Interviewer: The target is the sugar-specific transcriptional regulator TrmB.

Target sequence: MGSEVFQKVIRQNEVLISLLGRIAFTEDKVREIVTKNKRVDLRVKYIEGYNACDGNKTITEIAKIIGVDTSTASPIFNDWEDIGIIYESHKKGTRARYYRKIFPI

Starting minibinder: DEYREFAEALLAVLRSKLSREEKRRRLAEIAARIAAAESGEPDADAVLEKLRRGAGDDDFSRFTFRLLRRFLQSREEPIERERHQ

All structures and binding effects discussed here are computed predictions, not experimental findings.

The first trial makes the binder mutations D1R, A7L, R66N and Q73L. What do they replace?

Designer: D1 and A7 have no lasting target contact. R66 hydrogen-bonds to the backbone of target E81 and D82, while Q73 touches target I17 and Y87 and bonds to the E88 backbone. The variant is predicted to bind far worse, with no reliable placement. Losing those bonds may contribute, but no single mutation can be blamed. The starting design remains the parent sequence.

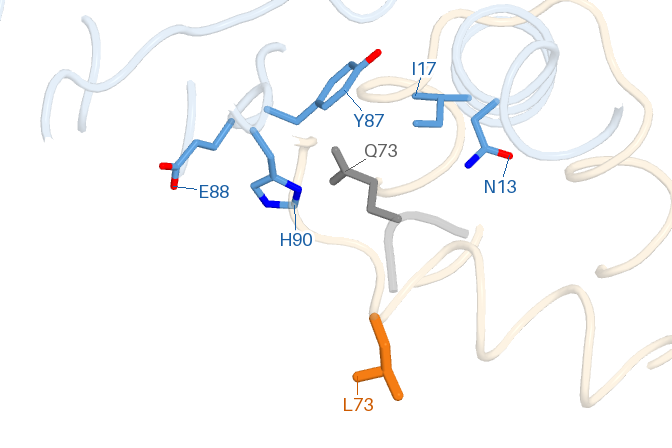
Q73L is overlaid on the parent's pose, with the old side chain gray, the new one orange, and target residues including I17, Y87 and E88 blue. These views use one predicted model apiece and draw its polar contacts as dashes; the text goes by what most predictions agree on, which may be fewer bonds.

Interviewer: What about R24P, F65L, L68I and R69E together?

Designer: R24, in helix 2, bonds to the backbone of target I23 and A24. In helix 4, F65 covers target I17, L20, G21, A24, F25 and I102, L68 meets target L20, and R69 meets target I17 and Y87. Predicted binding is far worse, and the pose is uncertain. Proline could disturb the helix, and leucine may underfill the phenylalanine's site.

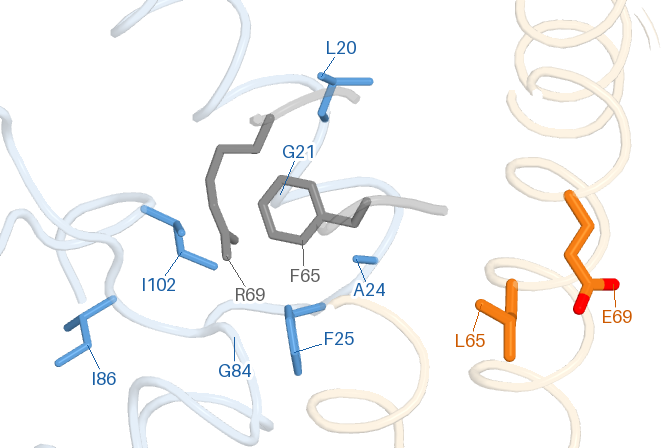
F65L and R69E are overlaid on the parent's pose near target L20, F25, G84 and I102.

Interviewer: How does E76D fare?

Designer: E76, in the loop after helix 4, rests against target I10 and hydrogen-bonds to target N13. With aspartate, the design is predicted to bind worse. The N13 bond survives and binder R69 gains one to the target's G84 backbone, but the I10 contact disappears, probably because aspartate is one carbon shorter.

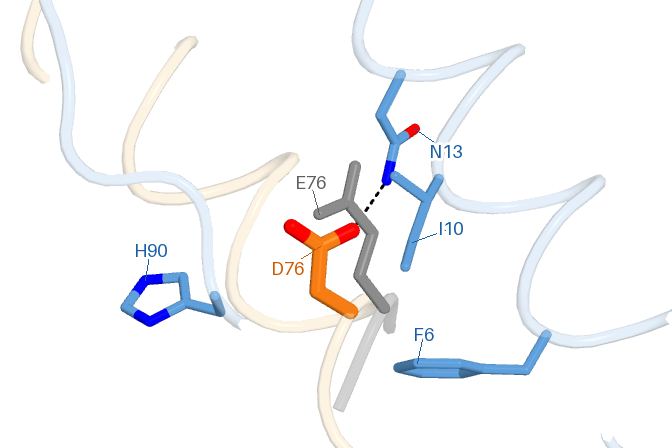
E76D is shown with target F6, I10, N13 and H90.

Interviewer: What happens with L72S, in helix 4?

Designer: L72 lies against target L16, and its backbone hydrogen-bonds to target N13. The serine variant is predicted to bind much worse. No dependable complex emerges, but a small polar side chain would presumably leave the target's hydrophobic L16 poorly covered.

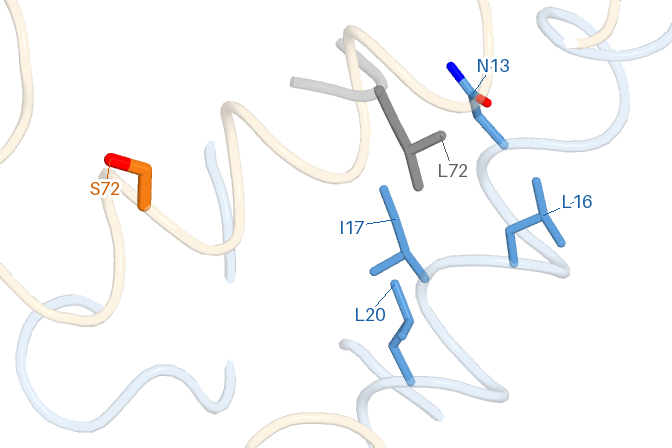
L72S is overlaid on the parent's pose beside target N13, L16, I17 and L20.

Interviewer: And L27F, in helix 2?

Designer: L27 nestles against target L20 and I23. Phenylalanine makes predicted binding far worse and leaves the binder's position unresolved. Both residues are hydrophobic, so the likely problem is fitting a larger, rigid ring into a space that suits leucine.

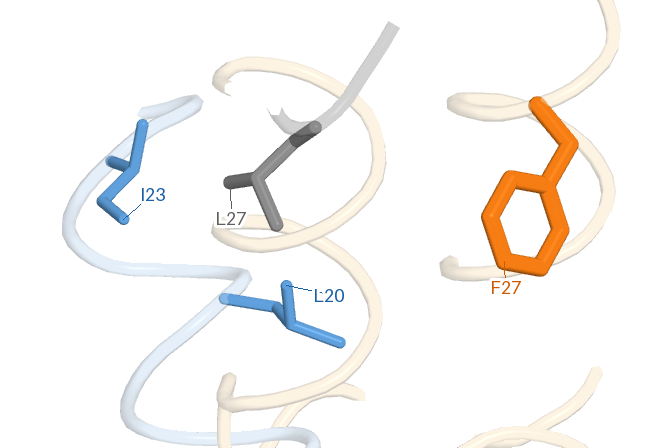
L27F is overlaid on the parent's pose beside target L20 and I23.

Interviewer: What does L72D do?

Designer: It replaces the leucine that meets target L16 and N13. This design is predicted to bind far worse, without a credible pose. Aspartate would put a charge against a nonpolar surface, and it also tends to destabilize helices.

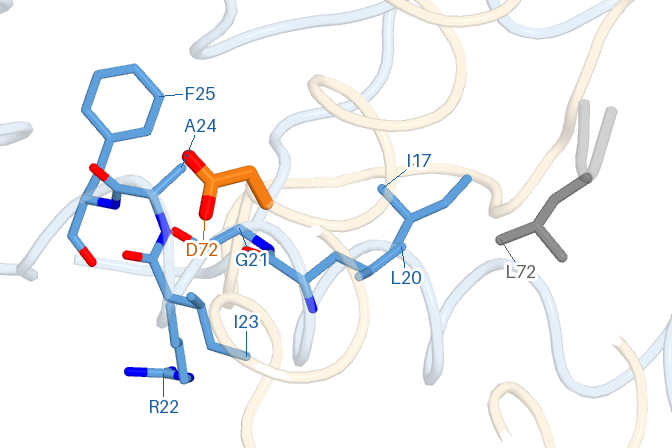
L72D is overlaid on the parent's pose, with target I17, L20 and I23 among the residues drawn.

Interviewer: How about R75A?

Designer: R75, at the end of helix 4, only grazes target F6. Even so, the mutant is predicted to bind far worse. A75 brushes target V9 and I10, while binder L14 gains contact with target L16 and binder R69 bonds to target G84. However, binder R20 stops packing against target I23, and binder R24 and L72 lose hydrogen bonds to target A24 and N13, respectively. A large residue here may indirectly help seat the binder.

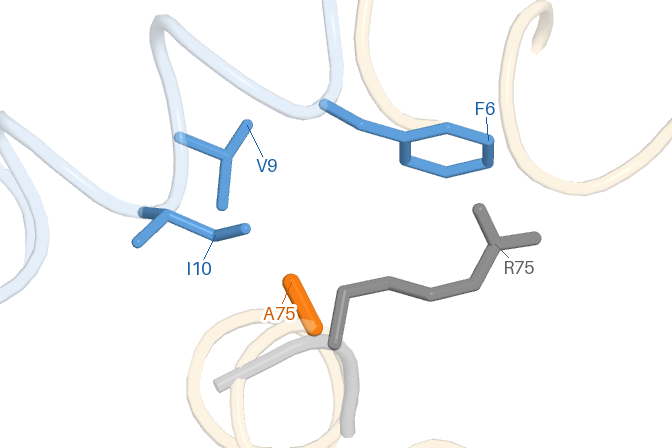
R75A is shown with target F6, V9 and I10.

Interviewer: The next trial combines K23V, F60Y, R66S and L72I. What do the original residues touch?

Designer: K23 touches target I23, F60 target I23 and A24, R66 target E81 and D82, and L72 target N13 and L16. The combination is predicted to bind much worse, and its contacts are uncertain. Serine probably cannot reach arginine's partners, and valine and isoleucine, which branch near the backbone, may fit these helices poorly.

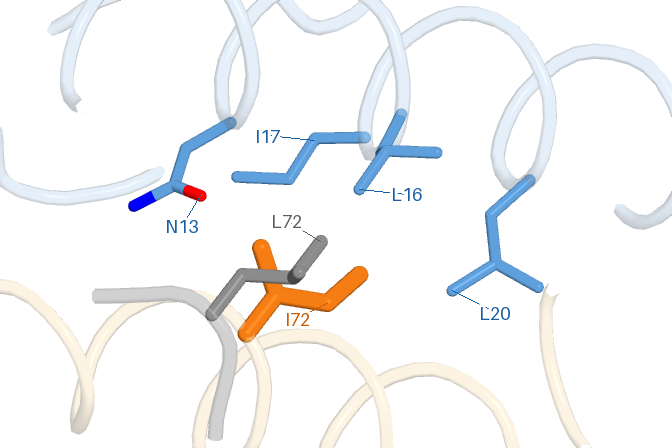
L72I is shown with target N13, L16, I17 and L20.

Interviewer: What comes of R69F?

Designer: R69 lies along target I17 and Y87. With phenylalanine, predicted binding is far worse. The ring meets target I17, G84 and I102, binder R62 reaches target I83, and binder R66 forms a salt bridge with target D82. Yet binder F60 loses target I23 and A24, and binder F65 loses target I17. The new ring seems to gain its contacts at its neighbors' expense.

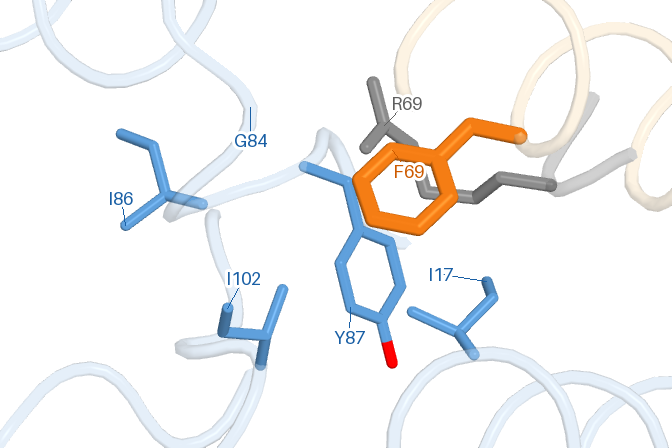
R69F is shown with target I17, G84, Y87 and I102.

Interviewer: And E76Q?

Designer: The glutamate touches target I10 and bonds to target N13. The glutamine version is predicted to bind worse. It keeps both interactions, so the contacts don't explain the result.

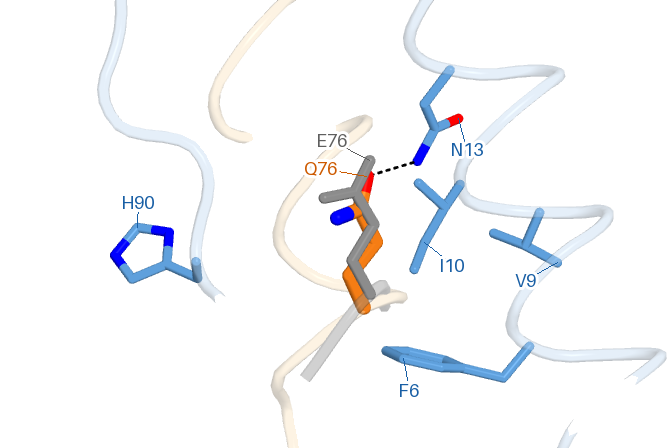
E76Q is shown with target residues including I10, N13 and H90.

Interviewer: What is the effect of R66L?

Designer: R66 reaches from helix 4 to the backbone of target E81 and D82. The leucine variant is predicted to bind far worse and finds no convincing position. Leucine's side chain cannot donate hydrogen bonds to backbone carbonyls, so a polar anchor is probably lost.

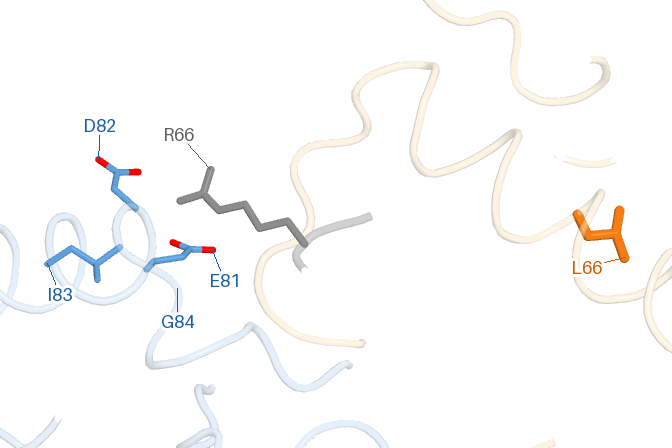
R66L is overlaid on the parent's pose near target E81, D82, I83 and G84.

Interviewer: How do F60R, S61I, E76N and E77N do as a group?

Designer: F60 contacts target I23 and A24, and S61 target F25. In the loop, E76 engages target I10 and N13, and E77 bonds to target H90. The prediction is much worse binding, with no settled arrangement. Arginine may suit the nonpolar patch poorly, and N76 may be too short, as aspartate seems to be.

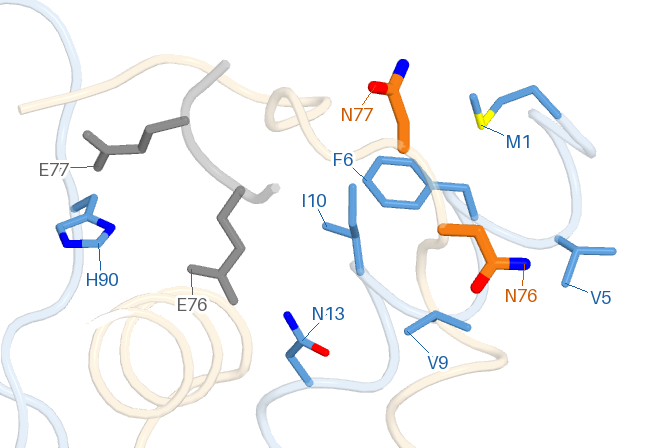
E76N and E77N are overlaid on the parent's pose near target I10, N13 and H90.

Interviewer: What about L14F, R20F, L27I and F60E?

Designer: L14, in helix 1, touches target L19 and L20. The other three converge on target I23, with R20 also bonding to its backbone. This variant is predicted to bind far worse and cannot be placed reliably. Plausible causes include losing that bond and bringing a negative charge to a hydrophobic surface.

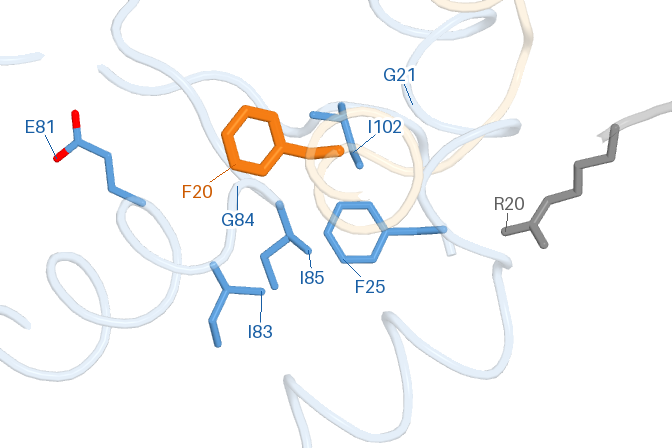
R20F is overlaid on the parent's pose, with target G21, F25 and I83 among the residues drawn.

Interviewer: What does F65M do alone?

Designer: F65 spans target I17, L20, G21, A24, F25 and I102. Methionine gives far worse predicted binding and retains only I17, L20 and G21. Binder D58 and R66 gain salt bridges to target K29 and D82, and binder S61 bonds to target A24, but binder F60, Q73 and E77 each lose an interaction. The polar gains apparently cannot replace the ring's broad coverage.

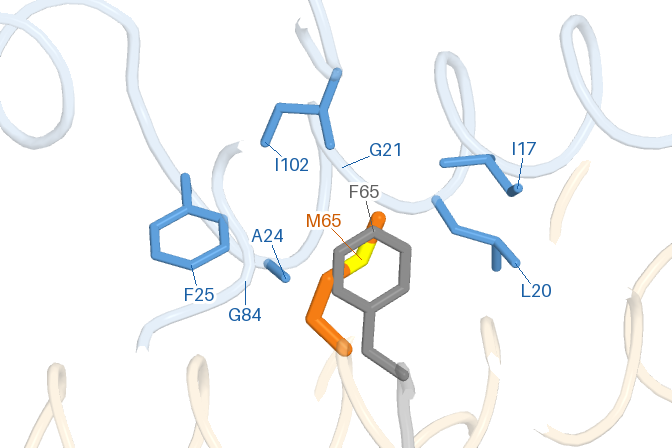
F65M is shown with target I17, L20, G21, A24, F25 and I102.

Interviewer: And L14F, F60Y, F65Y and L72V?

Designer: The original residues line the target's hydrophobic stretch: L14 at target L19 and L20, F60 at I23 and A24, F65 around G21, and L72 at L16. The design is predicted to bind much worse, with an unresolved pose. Tyrosine might bury an unpaired hydroxyl and valine might fall short, though these effects aren't separated.

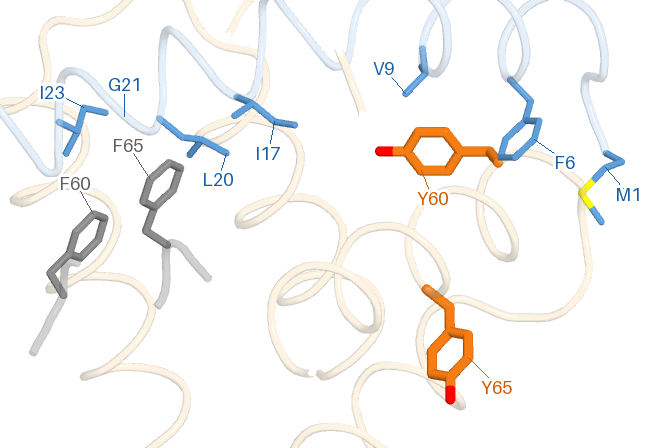
F65Y and F60Y are overlaid on the parent's pose with target I17, L20, G21 and I23.

Interviewer: How does the trial with D1Y, Y3I, Q73Y and E77T go?

Designer: D1 has no stable partner, and Y3 skims target N13. Q73 meets target I17, Y87 and E88, and E77 bonds to target H90. Binding is predicted to be far worse. Without a trustworthy pose the cause is unclear, although a ring at binder position 73 could crowd target Y87.

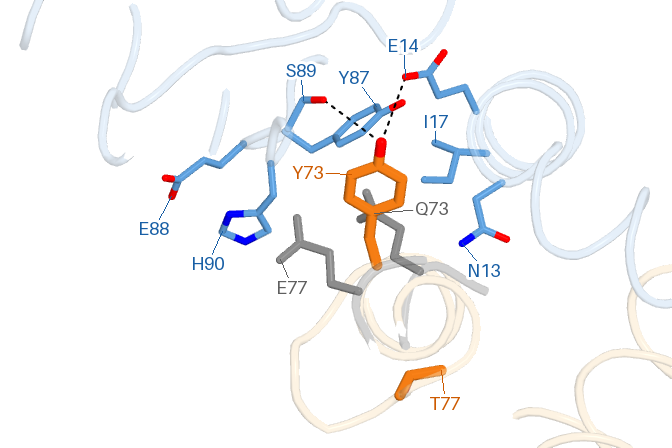
Q73Y and E77T are shown with target I17, Y87, E88 and H90.

Interviewer: What happens with R75Y?

Designer: R75 has just that glancing contact with target F6. The tyrosine variant is predicted to bind better and becomes the parent sequence. Y75 itself only brushes target V9, but binder Y3 now sits against target V9 and Q12 and hydrogen-bonds to N13, while binder E77 loses target H90. As with alanine, the effect looks indirect: the ring may help position Y3.

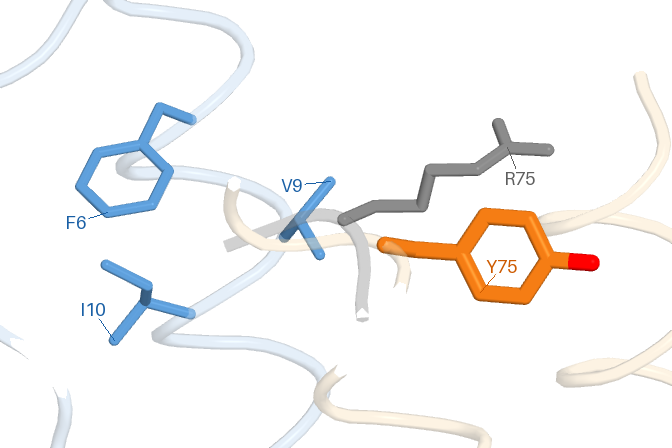
R75Y is shown with target F6, V9 and I10.

Interviewer: With Y75 carried forward, what do L11F, R24I, F65Y and E76Y do?

Designer: L11 touches target L16, R24 bonds to target I23 and A24, F65 covers the patch around target G21, and E76 meets target I10 and N13. Against the new parent sequence, the variant is predicted to bind far worse, with no clear placement. Three bulkier residues may crowd the interface, and isoleucine cannot make arginine's hydrogen bonds.

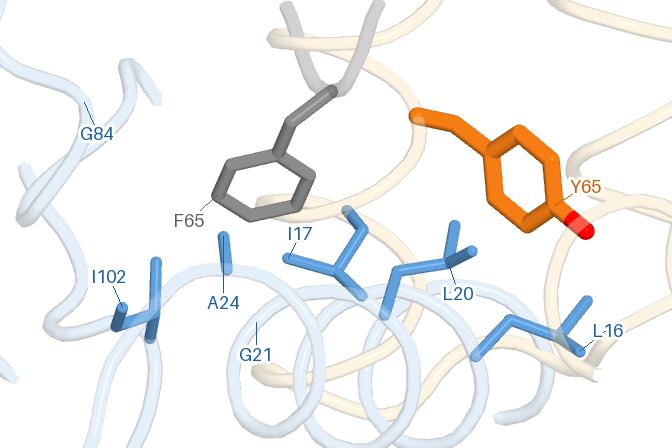
F65Y is overlaid on the parent's pose near target I17, L20, G21 and I102.

Interviewer: What about L14A, S61A, Q73L and E76Q?

Designer: In the parent sequence, L14 contacts target L19, L20 and I23, and S61 grazes target A24. Q73 touches target Y87 and bonds to the E88 backbone, while E76 engages target I10 and N13. This design is predicted to bind better, so all four mutations are kept.

A14 retains only target L19, while A61 and Q76 keep their predecessors' contacts. L73 gives up the hydrogen bond but covers both target I17 and Y87. Binder R62 gains target A24 and K29, and binder R66 bonds to the backbone of target I83 instead of D82. Binder Y3 and L72 lose packing against target Q12 and N13, respectively.

Leucine's nonpolar fit, or a small reseating allowed by alanine, could explain the gain, but neither is isolated. Context may matter, since E76Q alone is unfavorable and Q73L also appears in an unfavorable combination.

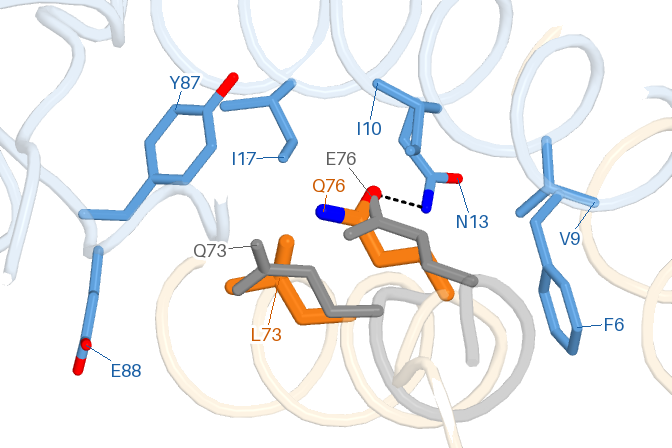
E76Q and Q73L are shown with target I10, N13, I17, Y87 and E88.

Interviewer: Which design is best overall?

Designer: The one carrying L14A, S61A, Q73L, R75Y and E76Q. It is predicted to bind far better than the start, with a confidently modelled interface.

Final sequence: DEYREFAEALLAVARSKLSREEKRRRLAEIAARIAAAESGEPDADAVLEKLRRGAGDDDFARFTFRLLRRFLLSYQEPIERERHQ

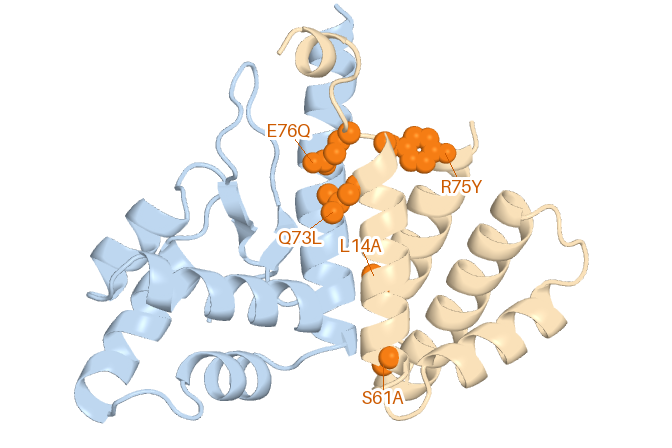
The final complex shows the target in pale blue and the binder in pale orange, with side chains that differ from the start as orange spheres.

Interviewer: What does this target want from a binder?

Designer: The predictions favor closely fitted hydrophobic coverage of target L16 through F25. That means phenylalanine at binder position 65 and leucines at 27 and 72, supported by binder L10, L11, L68 and L73.

Around that core, they favor arginines that reach the target's backbone, with the clearest evidence for binder R66 and R69 and similar contacts from R20, R24 and R62. Near target V9, I10 and N13, they favor binder Y75 alongside Y3, plus a polar residue at 76 long enough to touch I10 while bonding to N13.

They argue against small polar or charged residues at binder position 72, phenylalanine at 27 or 69, methionine at 65, leucine at 66 and alanine at 75.